Nanobody variants against a Vibrio helicase

The target was a helicase from Vibrio, or possibly a single domain of it. The site in question combined a helix, the face of several strands and the surrounding loops.

The target sequence was: MKVEIGIHTSAELLQELKEQRIQLNPFALQLFEDQMIQTKQRGQTLSVLVITPSDLGAPFGATLAELVEHAAQKDLEPCPLAVAPYLLLQDILLTKDEYVTLASLPIAKEETYPRGLYLRKRDDGLWLRGYRCDDDFIFPPSMKFVFIDLKAPQEG

The binder was a 123-residue nanobody, which started as: EVQLLESGGGEVQPGGSLRLSCAASGFTFSQSVLSWYRQAPGKQREWVSVIFPAGRTQYAESVKGRFTISRDNAKNTLYLQMSSLRAEDTAVYYCVRLSTLTGTETKPFTDYWGQGTLVTVKP

Predicted complex (target, then binder):
Amino acid sequence: MKVEIGIHTSAELLQELKEQRIQLNPFALQLFEDQMIQTKQRGQTLSVLVITPSDLGAPFGATLAELVEHAAQKDLEPCPLAVAPYLLLQDILLTKDEYVTLASLPIAKEETYPRGLYLRKRDDGLWLRGYRCDDDFIFPPSMKFVFIDLKAPQEG
Amino acid sequence: EVQLLESGGGEVQPGGSLRLSCAASGFTFSQSVLSWYRQAPGKQREWVSVIFPAGRTQYAESVKGRFTISRDNAKNTLYLQMSSLRAEDTAVYYCVRLSTLTGTETKPFTDYWGQGTLVTVKP
Repeated sequence: MKVEIGIHTSAELLQELKEQRIQLNPFALQLFEDQMIQTKQRGQTLSVLVITPSDLGAPFGATLAELVEHAAQKDLEPCPLAVAPYLLLQDILLTKDEYVTLASLPIAKEETYPRGLYLRKRDDGLWLRGYRCDDDFIFPPSMKFVFIDLKAPQEG
Repeated sequence: EVQLLESGGGEVQPGGSLRLSCAASGFTFSQSVLSWYRQAPGKQREWVSVIFPAGRTQYAESVKGRFTISRDNAKNTLYLQMSSLRAEDTAVYYCVRLSTLTGTETKPFTDYWGQGTLVTVKP
């Protein structure tokens, strides 16, 4: 799966999401207000893959740190936060009543600060949502995560 | 079991004030992210305000300066002080505990909603 990454500040991304009627929860709004969601890379296409803890070799689930470690062994890399809004703006990866968690590194060490983003499609449209997570939380084995796929050929 | 019970709704004249309360139980109140949403007749649910454990608050643009969210951790109660009410504020107001991925969470990404309390601002 390919996603096109543009060049946007947090304010520009937030404006674009609102214009496309993509809803945000309070955790996502906090990340935008704190300028944590922006692109630092210029005009590129990234390959992404949806995978579960079970597929990564954790049939009883895993912490985020464990999932990132297992994913690295399969040439999968955590996503920059900005990948999430671009996935939603391009309406990819989601079917009705589905959510997908963006695999990303913790933004801050404090567990009370949002850990990352997940995408959700509902009857009322698309949502960009942040979440808070304890470091020792075990993600269920069937939970879908998006990683950058380093093995996929890059298209020109 | 997470329980959220809103109260304090009613009829009010334009420019009036109301204070909504939400009694909470079944979770660690002081460490929770708590929010108010509302739904006007024939409209989608919309976010109104949020309060974080450390006391940070945020408001929808439509209510900034008129509504104040607060919490009382000793009483496990969330509040919404509404003032300068307008006809467009007429809605059912919901108390919401936002999902967190902690040891007490049984279903990831599931927010918990109260039953709501009706606020009617007369035209």

Every structure was predicted, and every change in binding was a computer's assessment of such structures rather than a measurement. Residues were numbered sequentially along each chain, without an antibody numbering scheme. Each variant was built on, and compared with, the best design so far, called the reference.

The first variant carried p.Leu101Pro in CDR3, and its predicted affinity was lower. Neither it nor the starting design could be placed reliably on the target, so contacts offered no explanation. Proline restricts the backbone and has no amide hydrogen to donate, which may have suited this loop poorly.

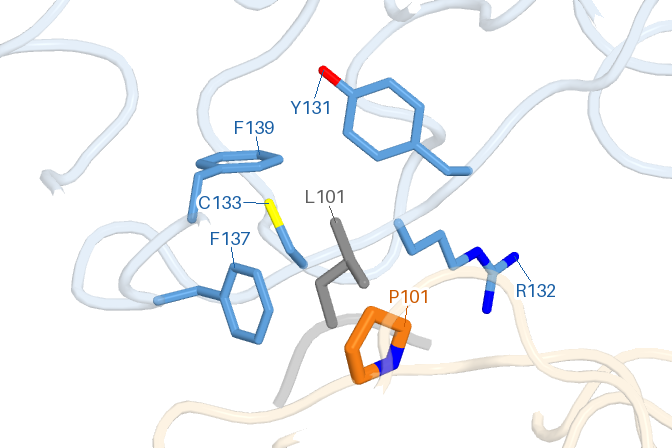
The p.Leu101Pro swap, with the old side chain in gray, the new one in orange, and target Tyr131, Arg132, Cys133, Phe137 and Phe139 in blue. Dashes in these pictures mark polar contacts in a single prediction; some don't hold up in repeat predictions, and the text doesn't count them.

With p.Pro108Val, also in CDR3, computed binding went down. The complex was again too uncertain to interpret, although the rigid proline might have helped shape the loop. The starting design remained the reference.

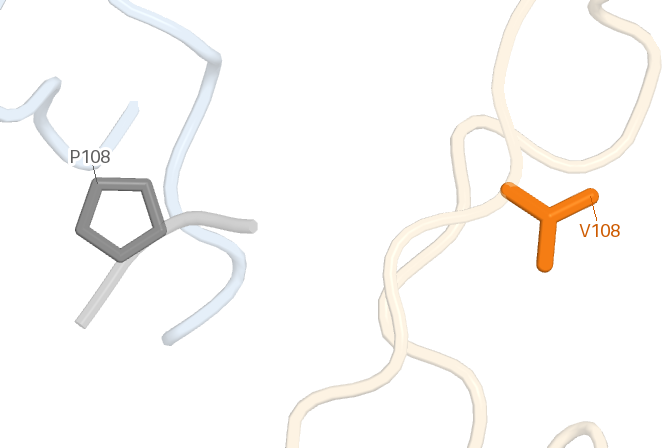
The p.Pro108Val swap, with the old binder overlaid on the new pose and no target residue near enough to draw.

The CDR2 variant p.Arg56Asn was expected to be a stronger binder and became the reference. The nanobody now had a credible position on the target, yet its Asn56 made no consistent contact there. The gain therefore had no direct explanation at the swapped residue.

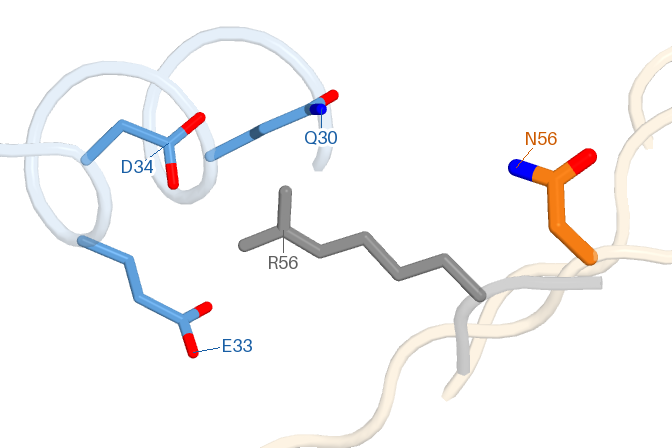
The p.Arg56Asn swap beside target Gln30, Glu33 and Asp34.

Next came p.Pro53Asp in the same loop, and computed binding went up. The binder's proline had made no lasting contact, whereas the aspartate formed a salt bridge with target Arg132. Elsewhere, binder Gln58 stopped packing against target Gln30, binder Phe109 lost a backbone hydrogen bond to target Arg120, and binder Asp111 lost a salt bridge to target Arg129. The new charge pair apparently outweighed those losses, and the swap was kept.

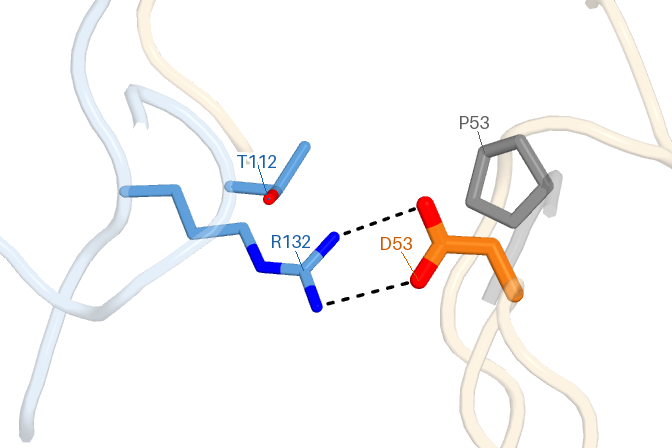
The p.Pro53Asp swap with target Thr112 and Arg132.

When p.Ala54Asn in CDR2 was paired with p.Glu105Ser in CDR3, predicted affinity was far lower. Neither original residue had touched the target consistently, yet the variant had no dependable binding arrangement. This pair alone could not show which swap was responsible.

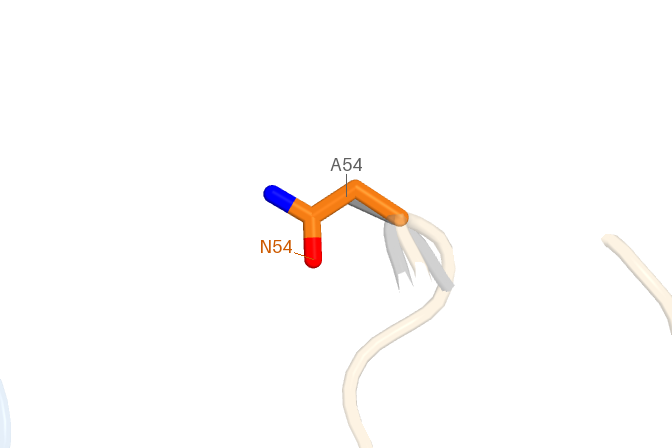
The p.Ala54Asn swap, overlaid on the earlier design's pose, with no target residue close enough to show.

Another pair, p.Ser35Asp in CDR1 and p.Phe109Gly in CDR3, sent computed binding sharply down. Binder Ser35 had only grazed target Pro26, but binder Phe109 had nestled against target Tyr99, Thr101, Tyr118, Tyr131 and Met143. The variant could not be positioned with confidence. Removing a ring from that largely aromatic patch was a plausible cause, though the added charge at position 35 could also have hurt.

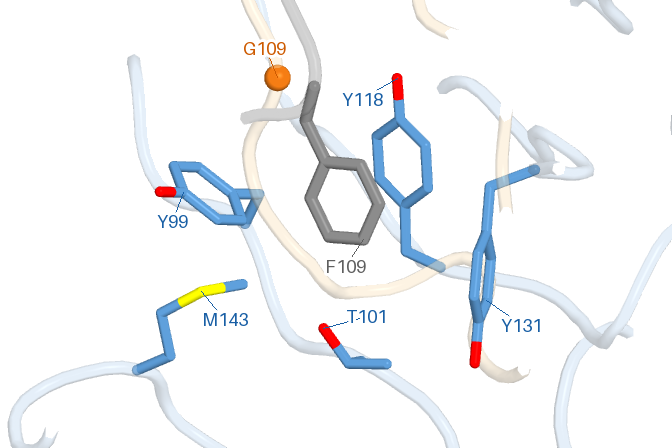
The p.Phe109Gly swap, overlaid on the earlier pose, among target Tyr99, Thr101, Tyr118, Tyr131 and Met143.

A variant with p.Glu105Ser alone was expected to be a much weaker binder. Its placement was uncertain too, although the glutamate had had no steady partner on the target. Contacts did not explain this; loop shape or longer-range electrostatics might have mattered. The swap was sufficient for a large loss, so the effect of its earlier companion, p.Ala54Asn, remained unknown.

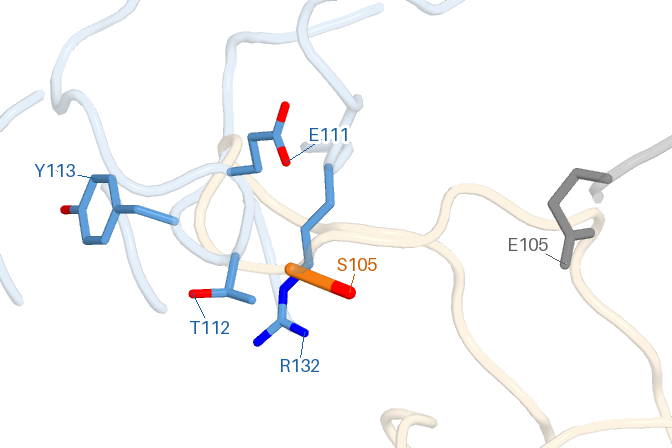
The p.Glu105Ser swap, overlaid on the earlier pose, near target Glu111, Thr112, Tyr113 and Arg132.

For the single swap p.Phe109Ser, predicted affinity was much lower. A small polar side chain replaced the ring that had lain against the target's tyrosines and Met143, and no trustworthy complex emerged. This suggested that the strand face needed a large nonpolar partner.

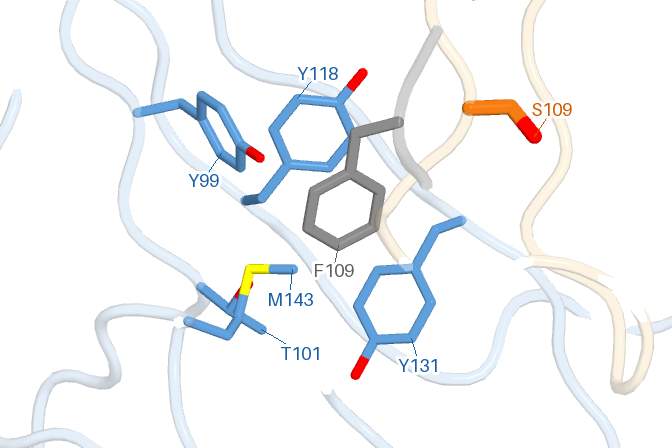
The p.Phe109Ser swap facing target Tyr99, Thr101, Tyr118, Tyr131 and Met143.

The CDR3 swap p.Leu101Phe left computed binding about the same. Both side chains lay against target Tyr131, Cys133, Phe137 and Phe139, and both residues made backbone-to-backbone hydrogen bonds with target Arg132 and Asp134. Hydrogen bonds also appeared from binder Tyr37 to the backbone of target Leu24, and from the backbone of binder Gly103 to target Asp134, without evident benefit. Either hydrophobic residue seemed adequate, whereas proline might have disturbed the backbone pairing. The reference kept its leucine.

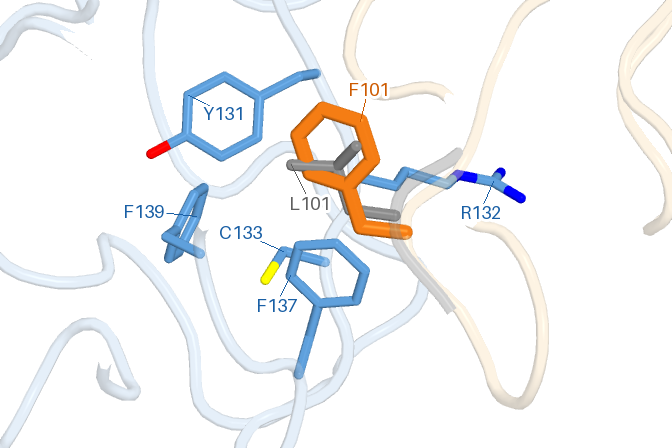
The p.Leu101Phe swap against target Tyr131, Arg132, Cys133, Phe137 and Phe139.

Back in CDR2, p.Gln58Met gave a far higher predicted affinity. The binder's glutamine had hydrogen-bonded to target Glu33, while methionine rested along Leu29, Gln30 and Glu33 of the target helix. Its flexible, nonpolar chain probably covered the leucine and the carbon portions of the polar neighbours, which can be worth more than a hydrogen bond competing with water. This variant became the reference.

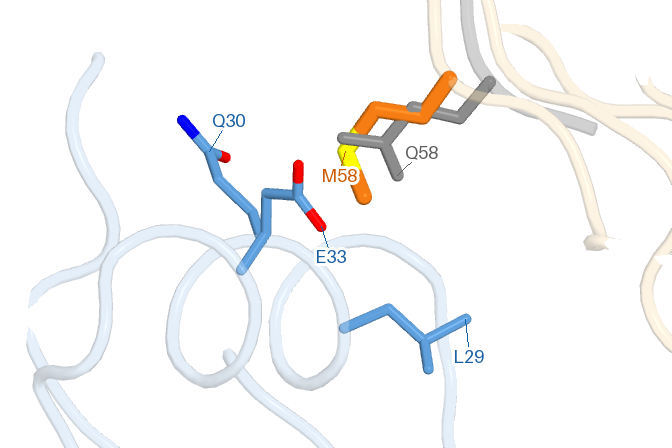
The p.Gln58Met swap alongside target Leu29, Gln30 and Glu33.

With p.Thr102Arg in CDR3, predicted affinity was essentially unchanged. Like the threonine, the arginine leaned on target Asp134, forming no salt bridge with it despite their opposite charges. A bridge did appear between binder Arg45 and target Asp124, but brought no clear advantage, and the swap was dropped.

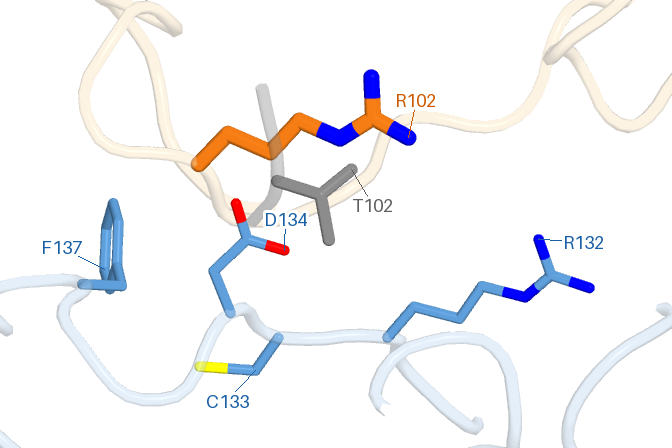
The p.Thr102Arg swap near target Arg132, Cys133, Asp134 and Phe137.

The nearby swap p.Thr100Val was expected to give a comparable binder. Threonine and valine, which are similar in shape, both sat against target Arg132, so the hydroxyl seemed to matter little. The reference stayed as it was.

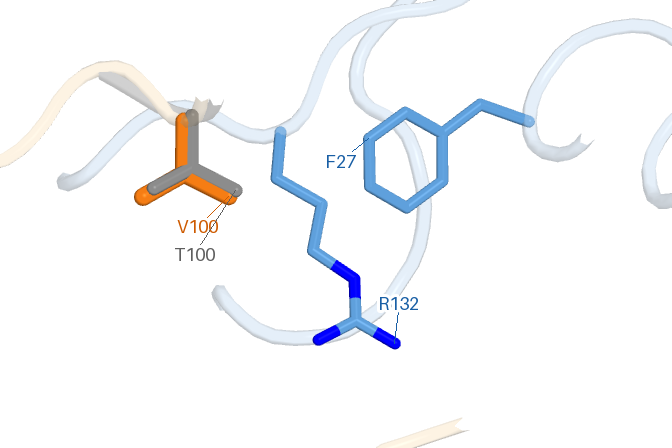
The p.Thr100Val swap with target Phe27 and Arg132.

Combining p.Thr100Val with p.Phe109Ser brought computed binding down. Binder Val100 touched target Phe27 as well as Arg132, and binder Tyr37 gained a hydrogen bond to the backbone of target Leu24. However, binder Ser109 merely brushed target Tyr118, where phenylalanine had engaged Tyr99, Tyr118, Tyr131 and Met143. Since the valine alone had been neutral, the missing ring was the likely cause.

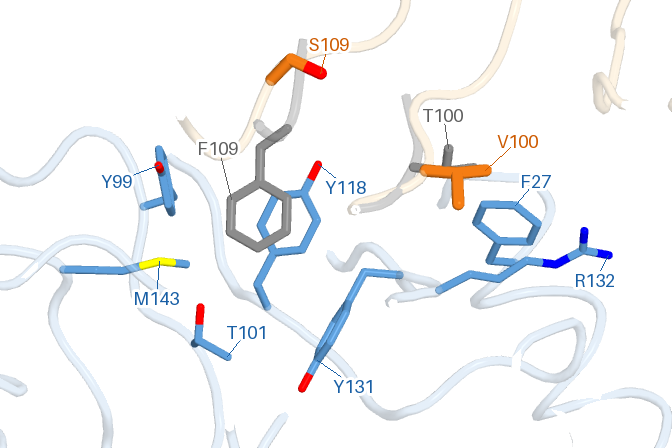
The p.Thr100Val and p.Phe109Ser swaps amid target residues including Phe27, Tyr99, Tyr118, Tyr131, Arg132 and Met143.

The CDR2 swaps p.Ala54Tyr and p.Asn56Arg came together, and predicted affinity was higher. Neither outgoing residue had held a steady contact. Binder Tyr54 lightly touched target Gln30 and Arg132, while binder Arg56 formed salt bridges with target Glu33 and Asp34. Charge pairing was an attractive explanation, but removing this same arginine had helped the starting design. Its value may have depended on the changed neighbours, or the tyrosine may have supplied the gain. Both swaps were carried forward.

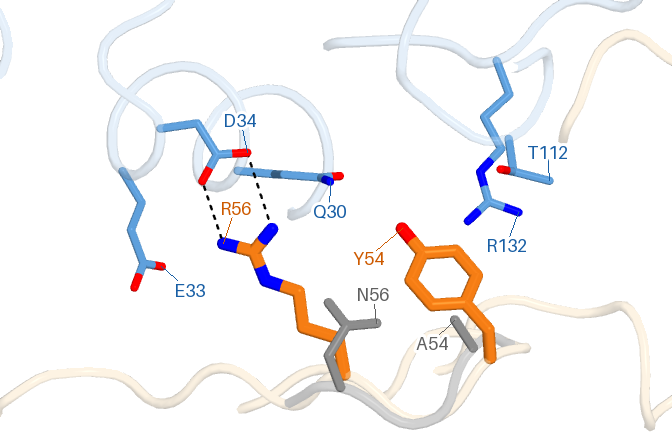
The p.Ala54Tyr and p.Asn56Arg swaps with target Gln30, Glu33, Asp34, Thr112 and Arg132.

In CDR1, p.Val33Asp was expected to make a far weaker binder. The valine had packed against target Phe27, whereas the aspartate found no stable partner and the nanobody shifted. In the binder's framework, Tyr37 lost contact with target Trp127, and Gln44 lost both its hydrogen bond to the backbone of target Arg21 and its packing with target Gln23. A charge facing an aromatic surface probably unsettled the wider interface, and the swap was not kept.

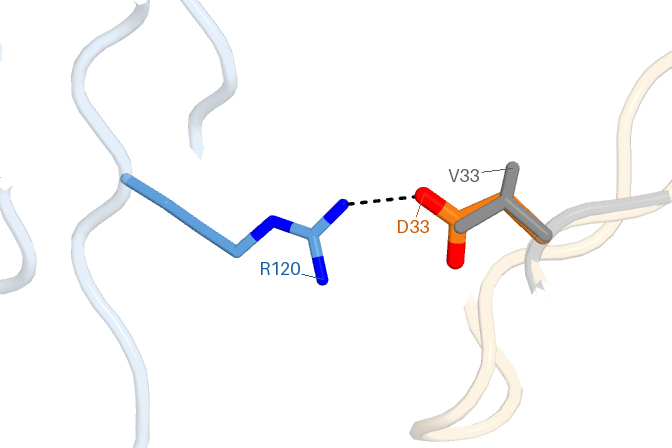
The p.Val33Asp swap, with the old binder overlaid on the new pose and target Arg120 drawn.

The best design overall carried p.Pro53Asp, p.Ala54Tyr and p.Gln58Met, with position 56 back at its original arginine. Its predicted affinity was far higher than that of the start, and its interface was modelled with confidence.

Its sequence was: EVQLLESGGGEVQPGGSLRLSCAASGFTFSQSVLSWYRQAPGKQREWVSVIFDYGRTMYAESVKGRFTISRDNAKNTLYLQMSSLRAEDTAVYYCVRLSTLTGTETKPFTDYWGQGTLVTVKP

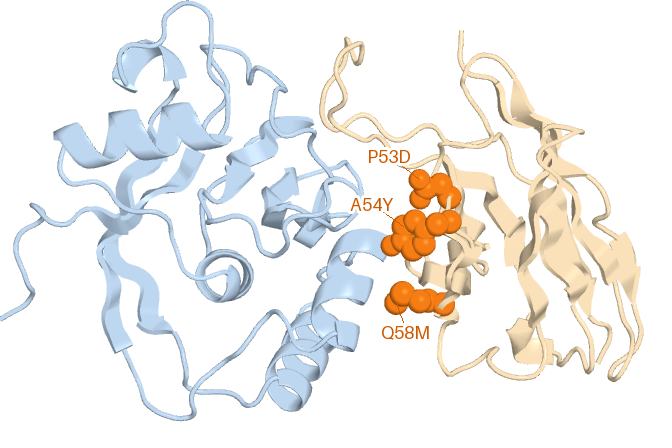
The whole final complex, with the target in pale blue, the binder in pale orange, and side chains that differ from the start as orange spheres.

Taken together, the predictions favored nonpolar packing flanked by complementary charges. Along the target helix, that meant binder Val33 against Phe27 and binder Met58 against Leu29, Gln30 and Glu33, with further packing from the binder's untested Trp47, Val50, Phe52 and Leu98. On the strands and adjoining loop, it meant an aromatic ring at binder position 109, and leucine or phenylalanine at 101 with its backbone free to pair. The predictions also favored binder Asp53 opposite target Arg132 and, in company with Tyr54, binder Arg56 opposite target Glu33 and Asp34.

Binder positions 100 and 102 tolerated the swaps tried there. The changes to avoid, by these predictions, were aspartate at 33, proline at 101, a small residue at 109, valine in place of Pro108, and serine in place of Glu105, a residue that mattered even without a steady target contact.